Researcher: The target is the four-helix bundle copper-binding protein from Brevibacillus: MQVTPQQVANCLQVCKACLQACNECYAACLQNSDLNKYRDCLFIVRQSAEICMLAISALSLDSMFCSQICKLTAEICEVCAKICSQFEQDYCQACAHACYQCAAACREMVVH

The starting binder is a nanobody, numbered sequentially along its chain: EVQLVESGGGLVQAGGSLRLSCVASGIIYDDDMMAWYRQPPGNERDWVATIIDDSTNYADSVKGRFTVSRDNAKNTLYLQMNSLEPEDTATYYCWDVRDDIWGQGTLVTVSS

A model of the two together, with the target as the first chain:
Amino acid sequence: MQVTPQQVANCLQVCKACLQACNECYAACLQNSDLNKYRDCLFIVRQSAEICMLAISALSLDSMFCSQICKLTAEICEVCAKICSQFEQDYCQACAHACYQCAAACREMVVH
Amino acid sequence: EVQLVESGGGLVQAGGSLRLSCVASGIIYDDDMMAWYRQPPGNERDWVATIIDDSTNYADSVKGRFTVSRDNAKNTLYLQMNSLEPEDTATYYCWDVRDDIWGQGTLVTVSS
Repeated sequence: MQVTPQQVANCLQVCKACLQACNECYAACLQNSDLNKYRDCLFIVRQSAEICMLAISALSLDSMFCSQICKLTAEICEVCAKICSQFEQDYCQACAHACYQCAAACREMVVH
Repeated sequence: EVQLVESGGGLVQAGGSLRLSCVASGIIYDDDMMAWYRQPPGNERDWVATIIDDSTNYADSVKGRFTVSRDNAKNTLYLQMNSLEPEDTATYYCWDVRDDIWGQGTLVTVSS
């Protein structure tokens, strides 16, 4: 099955939104008085942001490794979505939602 | 294409209860992330609740009063709202996070 240009454009847009949401969530969590409560959230949003930056580059470059990079991005972002959804702050929920969308879009990029 | 239709809104006295329904035209899978948002008159949309798998989470302002659930056999997401306050007055939207599909909303007015 071939990936369509629209799927690539959508995945790129979603990865950019996810990167922004992860960084905003990271910054917001650091302002909390109880950082230990947000330890898992801080850890995973950092990693999600980093893999999204790589995915954005790979998609833009039409990289020969795009499928593998997107597969890993989907796995990391899915974990991020599930962890962040457990927190009641709106920025954690926004990040969880953006990461869930990102994971879904990246799975569509995986060629088997 | 999935479409979402909310219903169950209306006028209710403070302290009362309402159950909102969100019916999907397509299949909702058990692991889909779904959310409820609300938009008070003249304000931005606020996060209310998220459900993914069997896990649920709520905004602090509604925790203990609202319950999100779903019936996948009926392709329906529910929001049970108890102990309603005038501050809960808003248009309530359901959201299919993966596909970025919103319902048209159902108005809830809580009178004092």

Modeller: Every structure and binding effect discussed here is computed rather than measured.

Researcher: Is the binder variant Ala35Val+Asn57Ser+Tyr58Arg predicted to improve on the start?

Modeller: Yes, it is an improvement. In CDR1, Val35 rests against target His97, which alanine only grazed. In CDR2, Asn57 hydrogen-bonded to the backbone of target Ser85, Gln86 and Phe87; Ser57 keeps the Ser85 bond, leans on Gln86 and bonds to Gln93. Arg58, like the tyrosine, only skims target Glu88. Binder Trp47 gains a bond to Gln93, while binder Tyr37 and Thr50 lose theirs to His97. Snugger packing may help, though no edit is isolated. This becomes the template, the design that further edits build on.

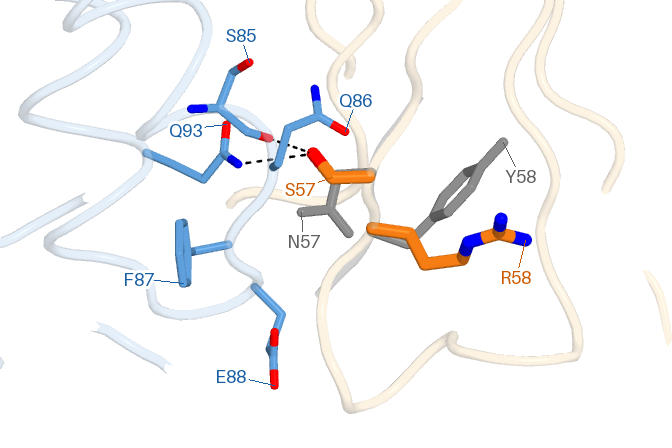
Asn57Ser and Tyr58Arg near target Ser85, Gln86, Glu88 and Gln93, with old side chains gray, new ones orange and target residues blue. These views use one predicted model apiece and draw its polar contacts as dashes; the text goes by what most predictions agree on, which may be fewer bonds.

Researcher: Would you expect Thr50Ile+Ile52Leu+Arg98Leu to loosen the binder's hold?

Modeller: Yes, the predicted hold loosens greatly, and no reliable pose emerges. In the template, CDR2's Thr50 hydrogen-bonds to target Gln93, which isoleucine's side chain cannot do. Binder Ile52 lies against target Lys82 and Tyr100, and CDR3's Arg98 against target Tyr100 and Ala104. Any of the three edits could be responsible.

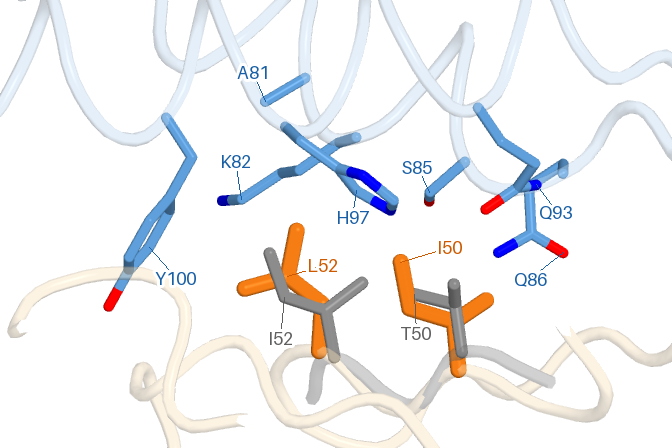
Ile52Leu and Thr50Ile near target Lys82, Gln93, His97 and Tyr100.

Researcher: Assess whether Asp53Glu+Ser55Asn+Ser57Gly damages predicted binding.

Modeller: It does; predicted binding suffers. Among these CDR2 edits, Glu53 preserves the salt bridge to target Lys82, and Asn55 adds bonds to target Ser85 and Gln86. But Gly57 loses serine's hydrogen bonds, binder Thr50 loses target Gln93, and binder Val35 leaves target His97. Those losses seem to outweigh the gains.

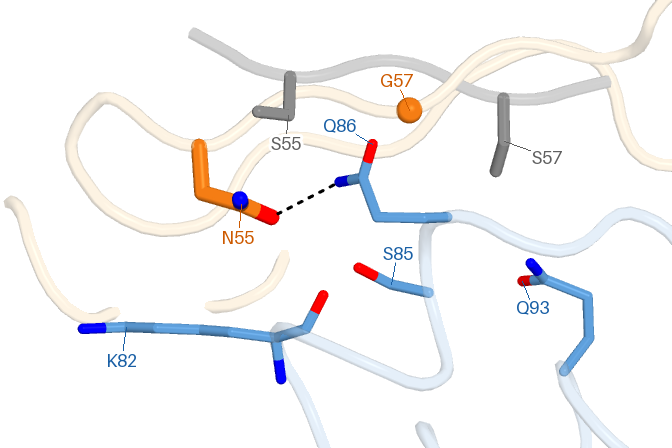
Ser57Gly and Ser55Asn near target Lys82, Ser85, Gln86 and Gln93.

Researcher: Does Asp31Glu+Ala59Gly+Val97Lys reduce the computed affinity?

Modeller: Yes, sharply, leaving no trustworthy complex. Binder Asp31 bonded to target Tyr100 through backbone, and Ala59 had no lasting contact. Binder Val97, in CDR3, nestled among target His97, Tyr100 and Gln101, with a backbone bond to Gln101. A long, charged lysine plausibly fits that spot poorly.

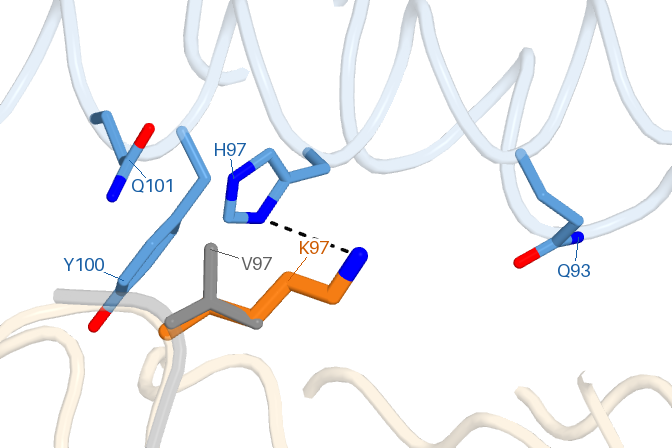
Val97Lys near target His97, Tyr100 and Gln101.

Researcher: Is Val35Ile+Ile52Leu+Asp53Phe predicted to beat the template?

Modeller: No, it is a large step backward, with no dependable placement. Phenylalanine cannot replace binder Asp53's salt bridge to target Lys82. The other edits add bulk beside target His97 and move a branch beside Lys82 and Tyr100, so shape may matter alongside charge.

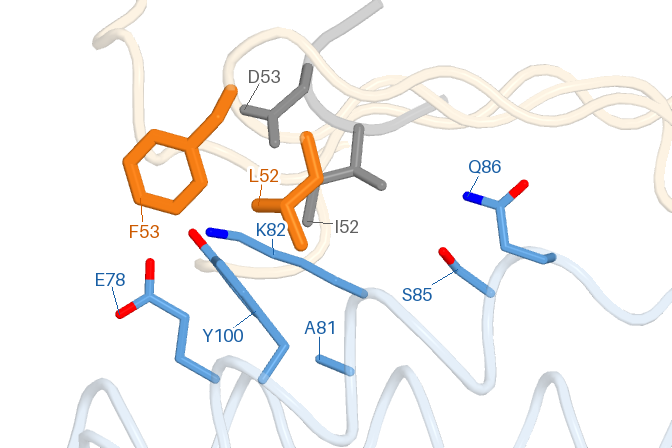
Ile52Leu and Asp53Phe near target Lys82 and Tyr100.

Researcher: Would you expect Ile52Pro+Ser57Ile+Val97Ala to weaken the grip?

Modeller: Yes, severely; the prediction settles on no convincing pose. Proline could distort CDR2 where it meets target Lys82 and Tyr100. Ile57 lacks serine's hydrogen-bonding hydroxyl, and Ala97 offers less surface to target His97, Tyr100 and Gln101.

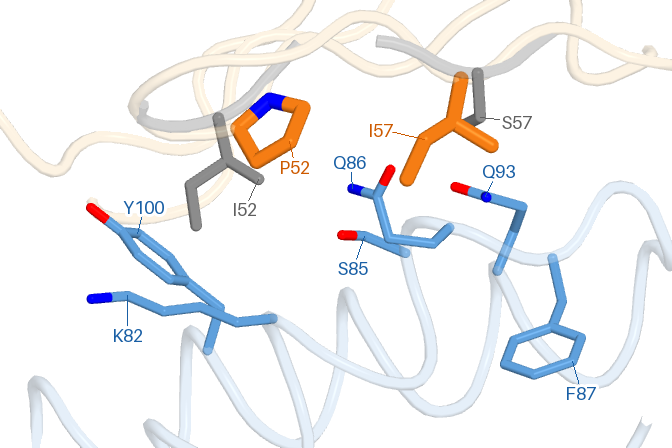
Ser57Ile and Ile52Pro near target Lys82, Ser85, Gln93 and Tyr100, with the variant laid onto the earlier design's pose.

Researcher: Do Ser55Ile+Ser57Asn+Arg58Tyr harm modelled binding?

Modeller: They do; modelled binding declines. Ile55 gains contact with target Lys82 and Gln86, and Tyr58 remains marginal to target Glu88. Asn57 bonds to the backbone of target Ser85 and Gln86 but misses Gln93. Two edits restore starting residues, which hints that Ser57, Arg58 or both contributed to the earlier gain.

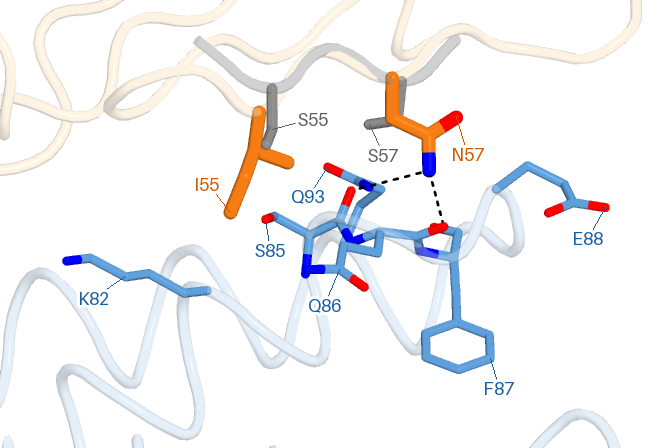
Ser57Asn and Ser55Ile near target Lys82, Ser85, Gln86 and Gln93.

Researcher: Does Ser57Gly+Arg58Lys+Arg98Pro lower predicted affinity?

Modeller: Yes, by a wide margin. Gly57 again gives up serine's bonds, and Lys58 only brushes target Gln86. Pro98 keeps target Tyr100 but loses Ala104. Binder Asp31 and Met33 also lose their backbone bonds to Tyr100, perhaps because proline reshapes CDR3 and disturbs neighbouring CDR1.

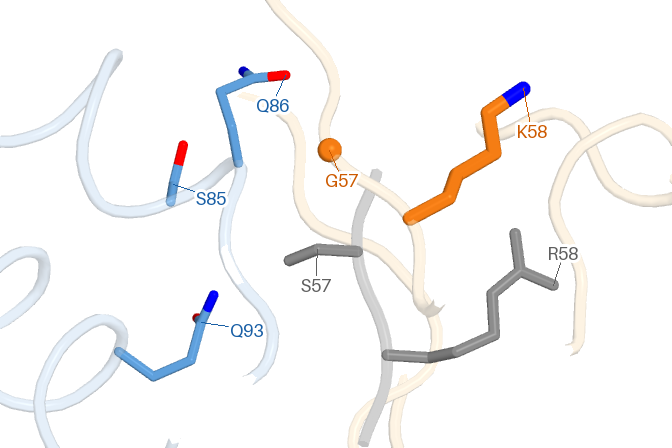
Ser57Gly and Arg58Lys near target Ser85, Gln86 and Gln93.

Researcher: Is Asp31Asn+Asp32Ser+Thr56Tyr a predicted improvement on the template?

Modeller: Yes, and it becomes the new template. In CDR1, Asn31 loses the backbone bond to target Tyr100, which both it and Ser32 merely graze. In CDR2, Tyr56 gives up threonine's faint contact with target Gln86. Binder Thr50 regains its bond to target His97. That, or shedding two negative charges, might help, but the edited residues' own contacts don't explain the gain.

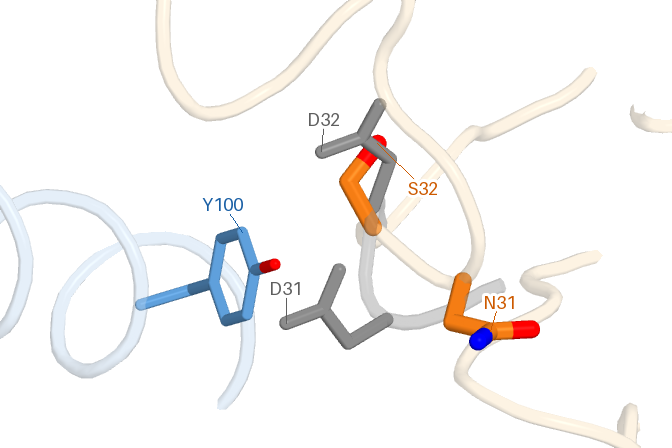
Asp31Asn and Asp32Ser near target Tyr100.

Researcher: Would you expect Val35Thr+Thr50Ile+Val97Ile to loosen the hold?

Modeller: Yes, the expected hold is far weaker, with no credible pose. All three positions contacted target His97. Thr35 puts a polar group at a packing contact, Ile50 cannot keep threonine's bonds to target Gln93 and His97, and Ile97 adds bulk. These modest changes together suggest this patch has little tolerance.

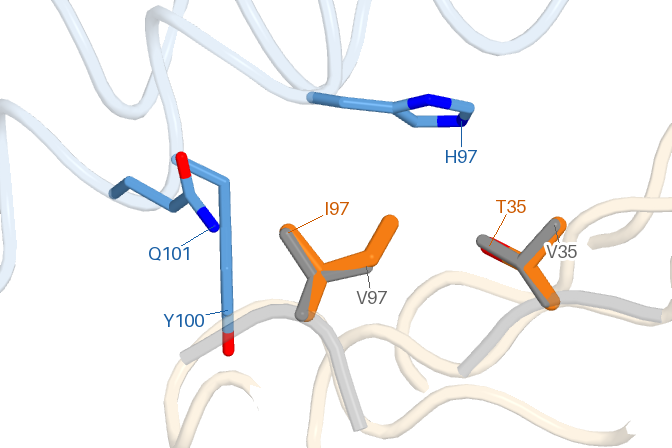
Val97Ile and Val35Thr near target His97, Tyr100 and Gln101, with the variant overlaid on the earlier design's pose.

Researcher: Assess whether Met33Leu+Ser57Asn+Val97Gly hurts computed binding.

Modeller: It does, badly, and the binder's position becomes uncertain. CDR1's Met33 spanned target Ala81, Ala96, His97 and Tyr100, a reach that branched leucine may lack. Gly97 removes the side chain beside Tyr100, and Asn57 replaces the serine that reached target Gln93.

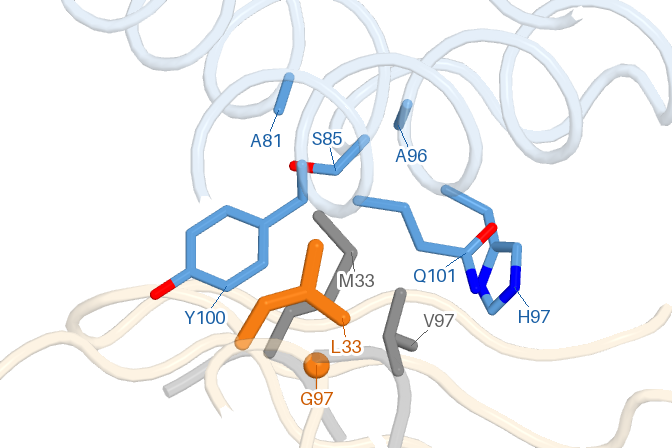
Met33Leu and Val97Gly near target Ala81, Ala96, His97 and Tyr100.

Researcher: Does Ser32Tyr+Ser57Asn+Trp95Ile reduce modelled affinity?

Modeller: Yes, greatly. Tyr32 stays peripheral, and Asn57 holds target Gln86 but loses Ser85 and Gln93. In CDR3, Trp95 lay against target His97, whereas Ile95 makes no consistent contact. Binder Met33 and Thr50 lose His97 too. A new salt bridge from binder Arg98 to target Glu108 apparently cannot compensate.

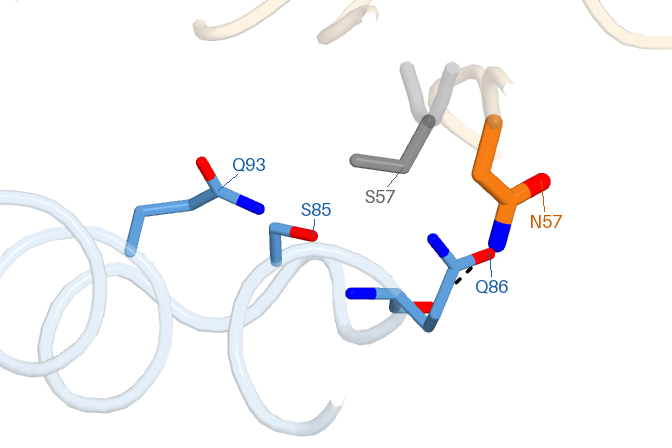
Ser57Asn near target Ser85, Gln86 and Gln93.

Researcher: Is Ile52Val+Ser57Glu+Arg98Tyr predicted to outdo the template?

Modeller: No, they are roughly equal, so the template stays. Val52 keeps target Lys82 but loses Tyr100, while Tyr98 preserves arginine's contacts. Glu57 trades serine's bonds for contact with target Gln86 and the like-charged Glu88. New hydrogen bonds, from binder Ser32 to target Tyr100 and binder Asp100 to target Gln101, may offset the costs.

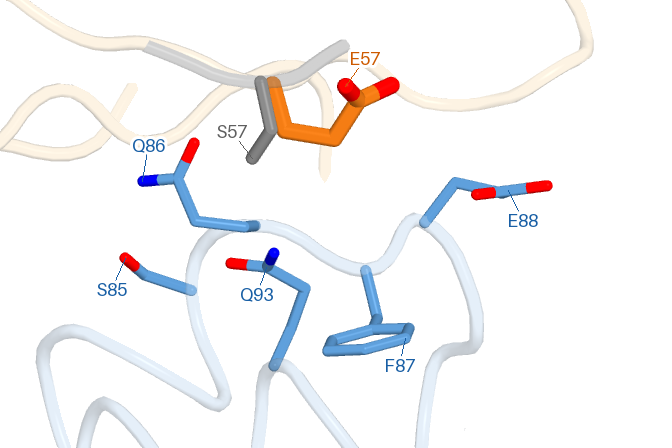
Ser57Glu near target Ser85, Gln86, Glu88 and Gln93.

Researcher: Would you expect Val35Ala+Ser57Asn+Arg98Tyr to slacken the binder's grip?

Modeller: Yes, the predicted grip loosens. Ala35 hardly reaches target His97, and Asn57 bonds only to target Gln86's backbone. Binder Tyr37 regains its bond to His97, but binder Trp47 loses its bond to target Gln93. Since Tyr98 again preserves its contacts, the two reversions are the likelier cause.

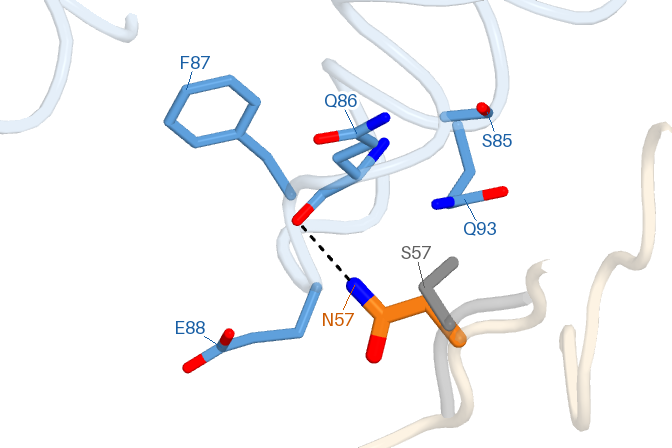
Ser57Asn near target Ser85, Gln86, Phe87 and Gln93.

Researcher: Do Ser57His+Val97Leu+Asp100Leu damage predicted binding?

Modeller: They do, heavily, and no pose can be trusted. Binder Asp100, in CDR3, only skirted target Gln101. Crowding is a plausible cause, since His57 is much bigger than the serine between target Ser85 and Gln93, and Leu97 outgrows the valine beside target His97 and Tyr100.

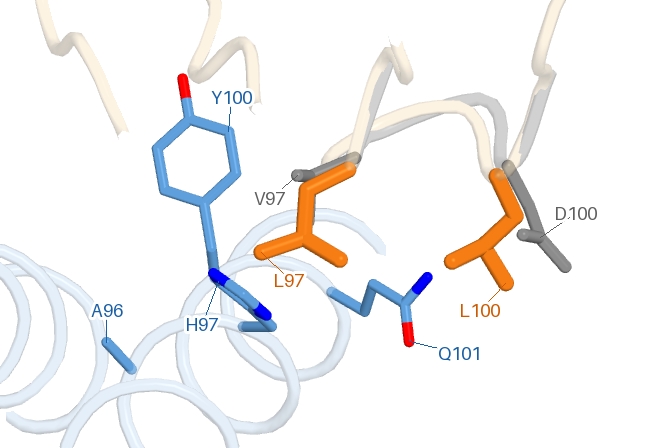
Val97Leu and Asp100Leu near target His97, Tyr100 and Gln101, with the variant placed on the earlier design's pose.

Researcher: Does Val35Asp+Ile52Leu+Ser55Ile cut the computed affinity?

Modeller: Yes, steeply, with no well-defined complex. Asp35 puts a charge where valine met target His97, and Ile55 cannot make the bond that this template's Ser55 forms with target Gln86. Leu52 has now appeared in three variants without a reliable pose, though never alone.

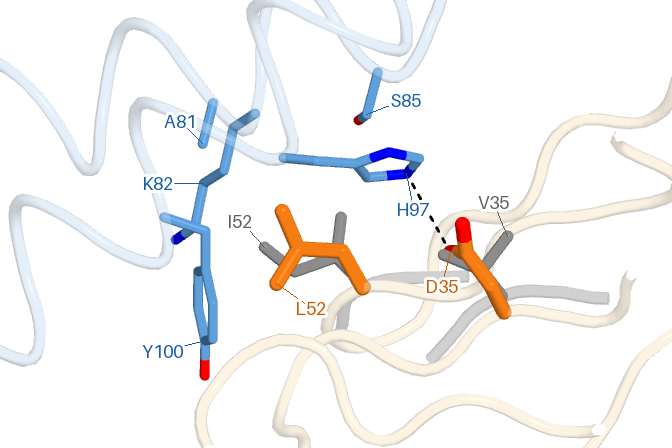
Ile52Leu and Val35Asp near target Lys82, His97 and Tyr100.

Researcher: Is Val35Glu+Arg58Thr+Asp100Leu predicted to be an advance?

Modeller: No, it falls far behind and finds no secure placement. Binder Arg58 and Asp100 were marginal to target Glu88 and Gln101, so suspicion falls on Glu35. Burying a carboxylate can be costly, even beside a histidine such as target His97.

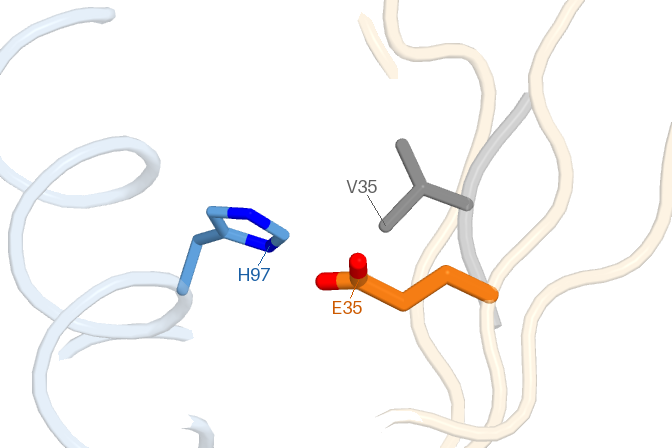
Val35Glu near target His97.

Researcher: Which design comes out best overall?

Modeller: The template carrying Asp31Asn+Asp32Ser+Ala35Val+Thr56Tyr+Asn57Ser+Tyr58Arg. It is predicted to bind better than the start, with moderate confidence in the interface.

Its sequence is: EVQLVESGGGLVQAGGSLRLSCVASGIIYDNSMMVWYRQPPGNERDWVATIIDDSYSRADSVKGRFTVSRDNAKNTLYLQMNSLEPEDTATYYCWDVRDDIWGQGTLVTVSS

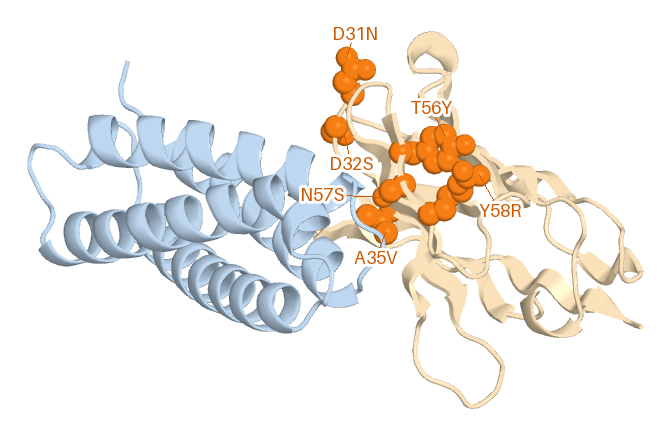
The whole final complex, with the target pale blue, the binder pale orange and side chains that differ from the start as orange spheres.

Researcher: What does this target want from a binder?

Modeller: The predictions favor close packing around the target's helical His97 and Tyr100. On the binder, that means flexible Met33, aromatic Tyr37 and Trp95, and compact valines at 35 and 97. Binder position 98 covers target Tyr100 and Ala104 with arginine or tyrosine.

Beside that patch, they favor hydrogen bonds from binder Thr50 to target Gln93 and His97, from Trp47 to Gln93, and from small Ser55 and Ser57 to the stretch around target Ser85 and Gln86, although Glu57 is tolerated in one combination. Target Lys82 suits an acid at binder position 53 and isoleucine, or possibly valine, at 52.

They disfavor replacing binder Val97, putting polar or larger residues at 35, isoleucine at 50, leucine at 52, proline at 52 or 98, and glycine or asparagine at 57. Every variant combines several edits, so each single-position preference remains an inference.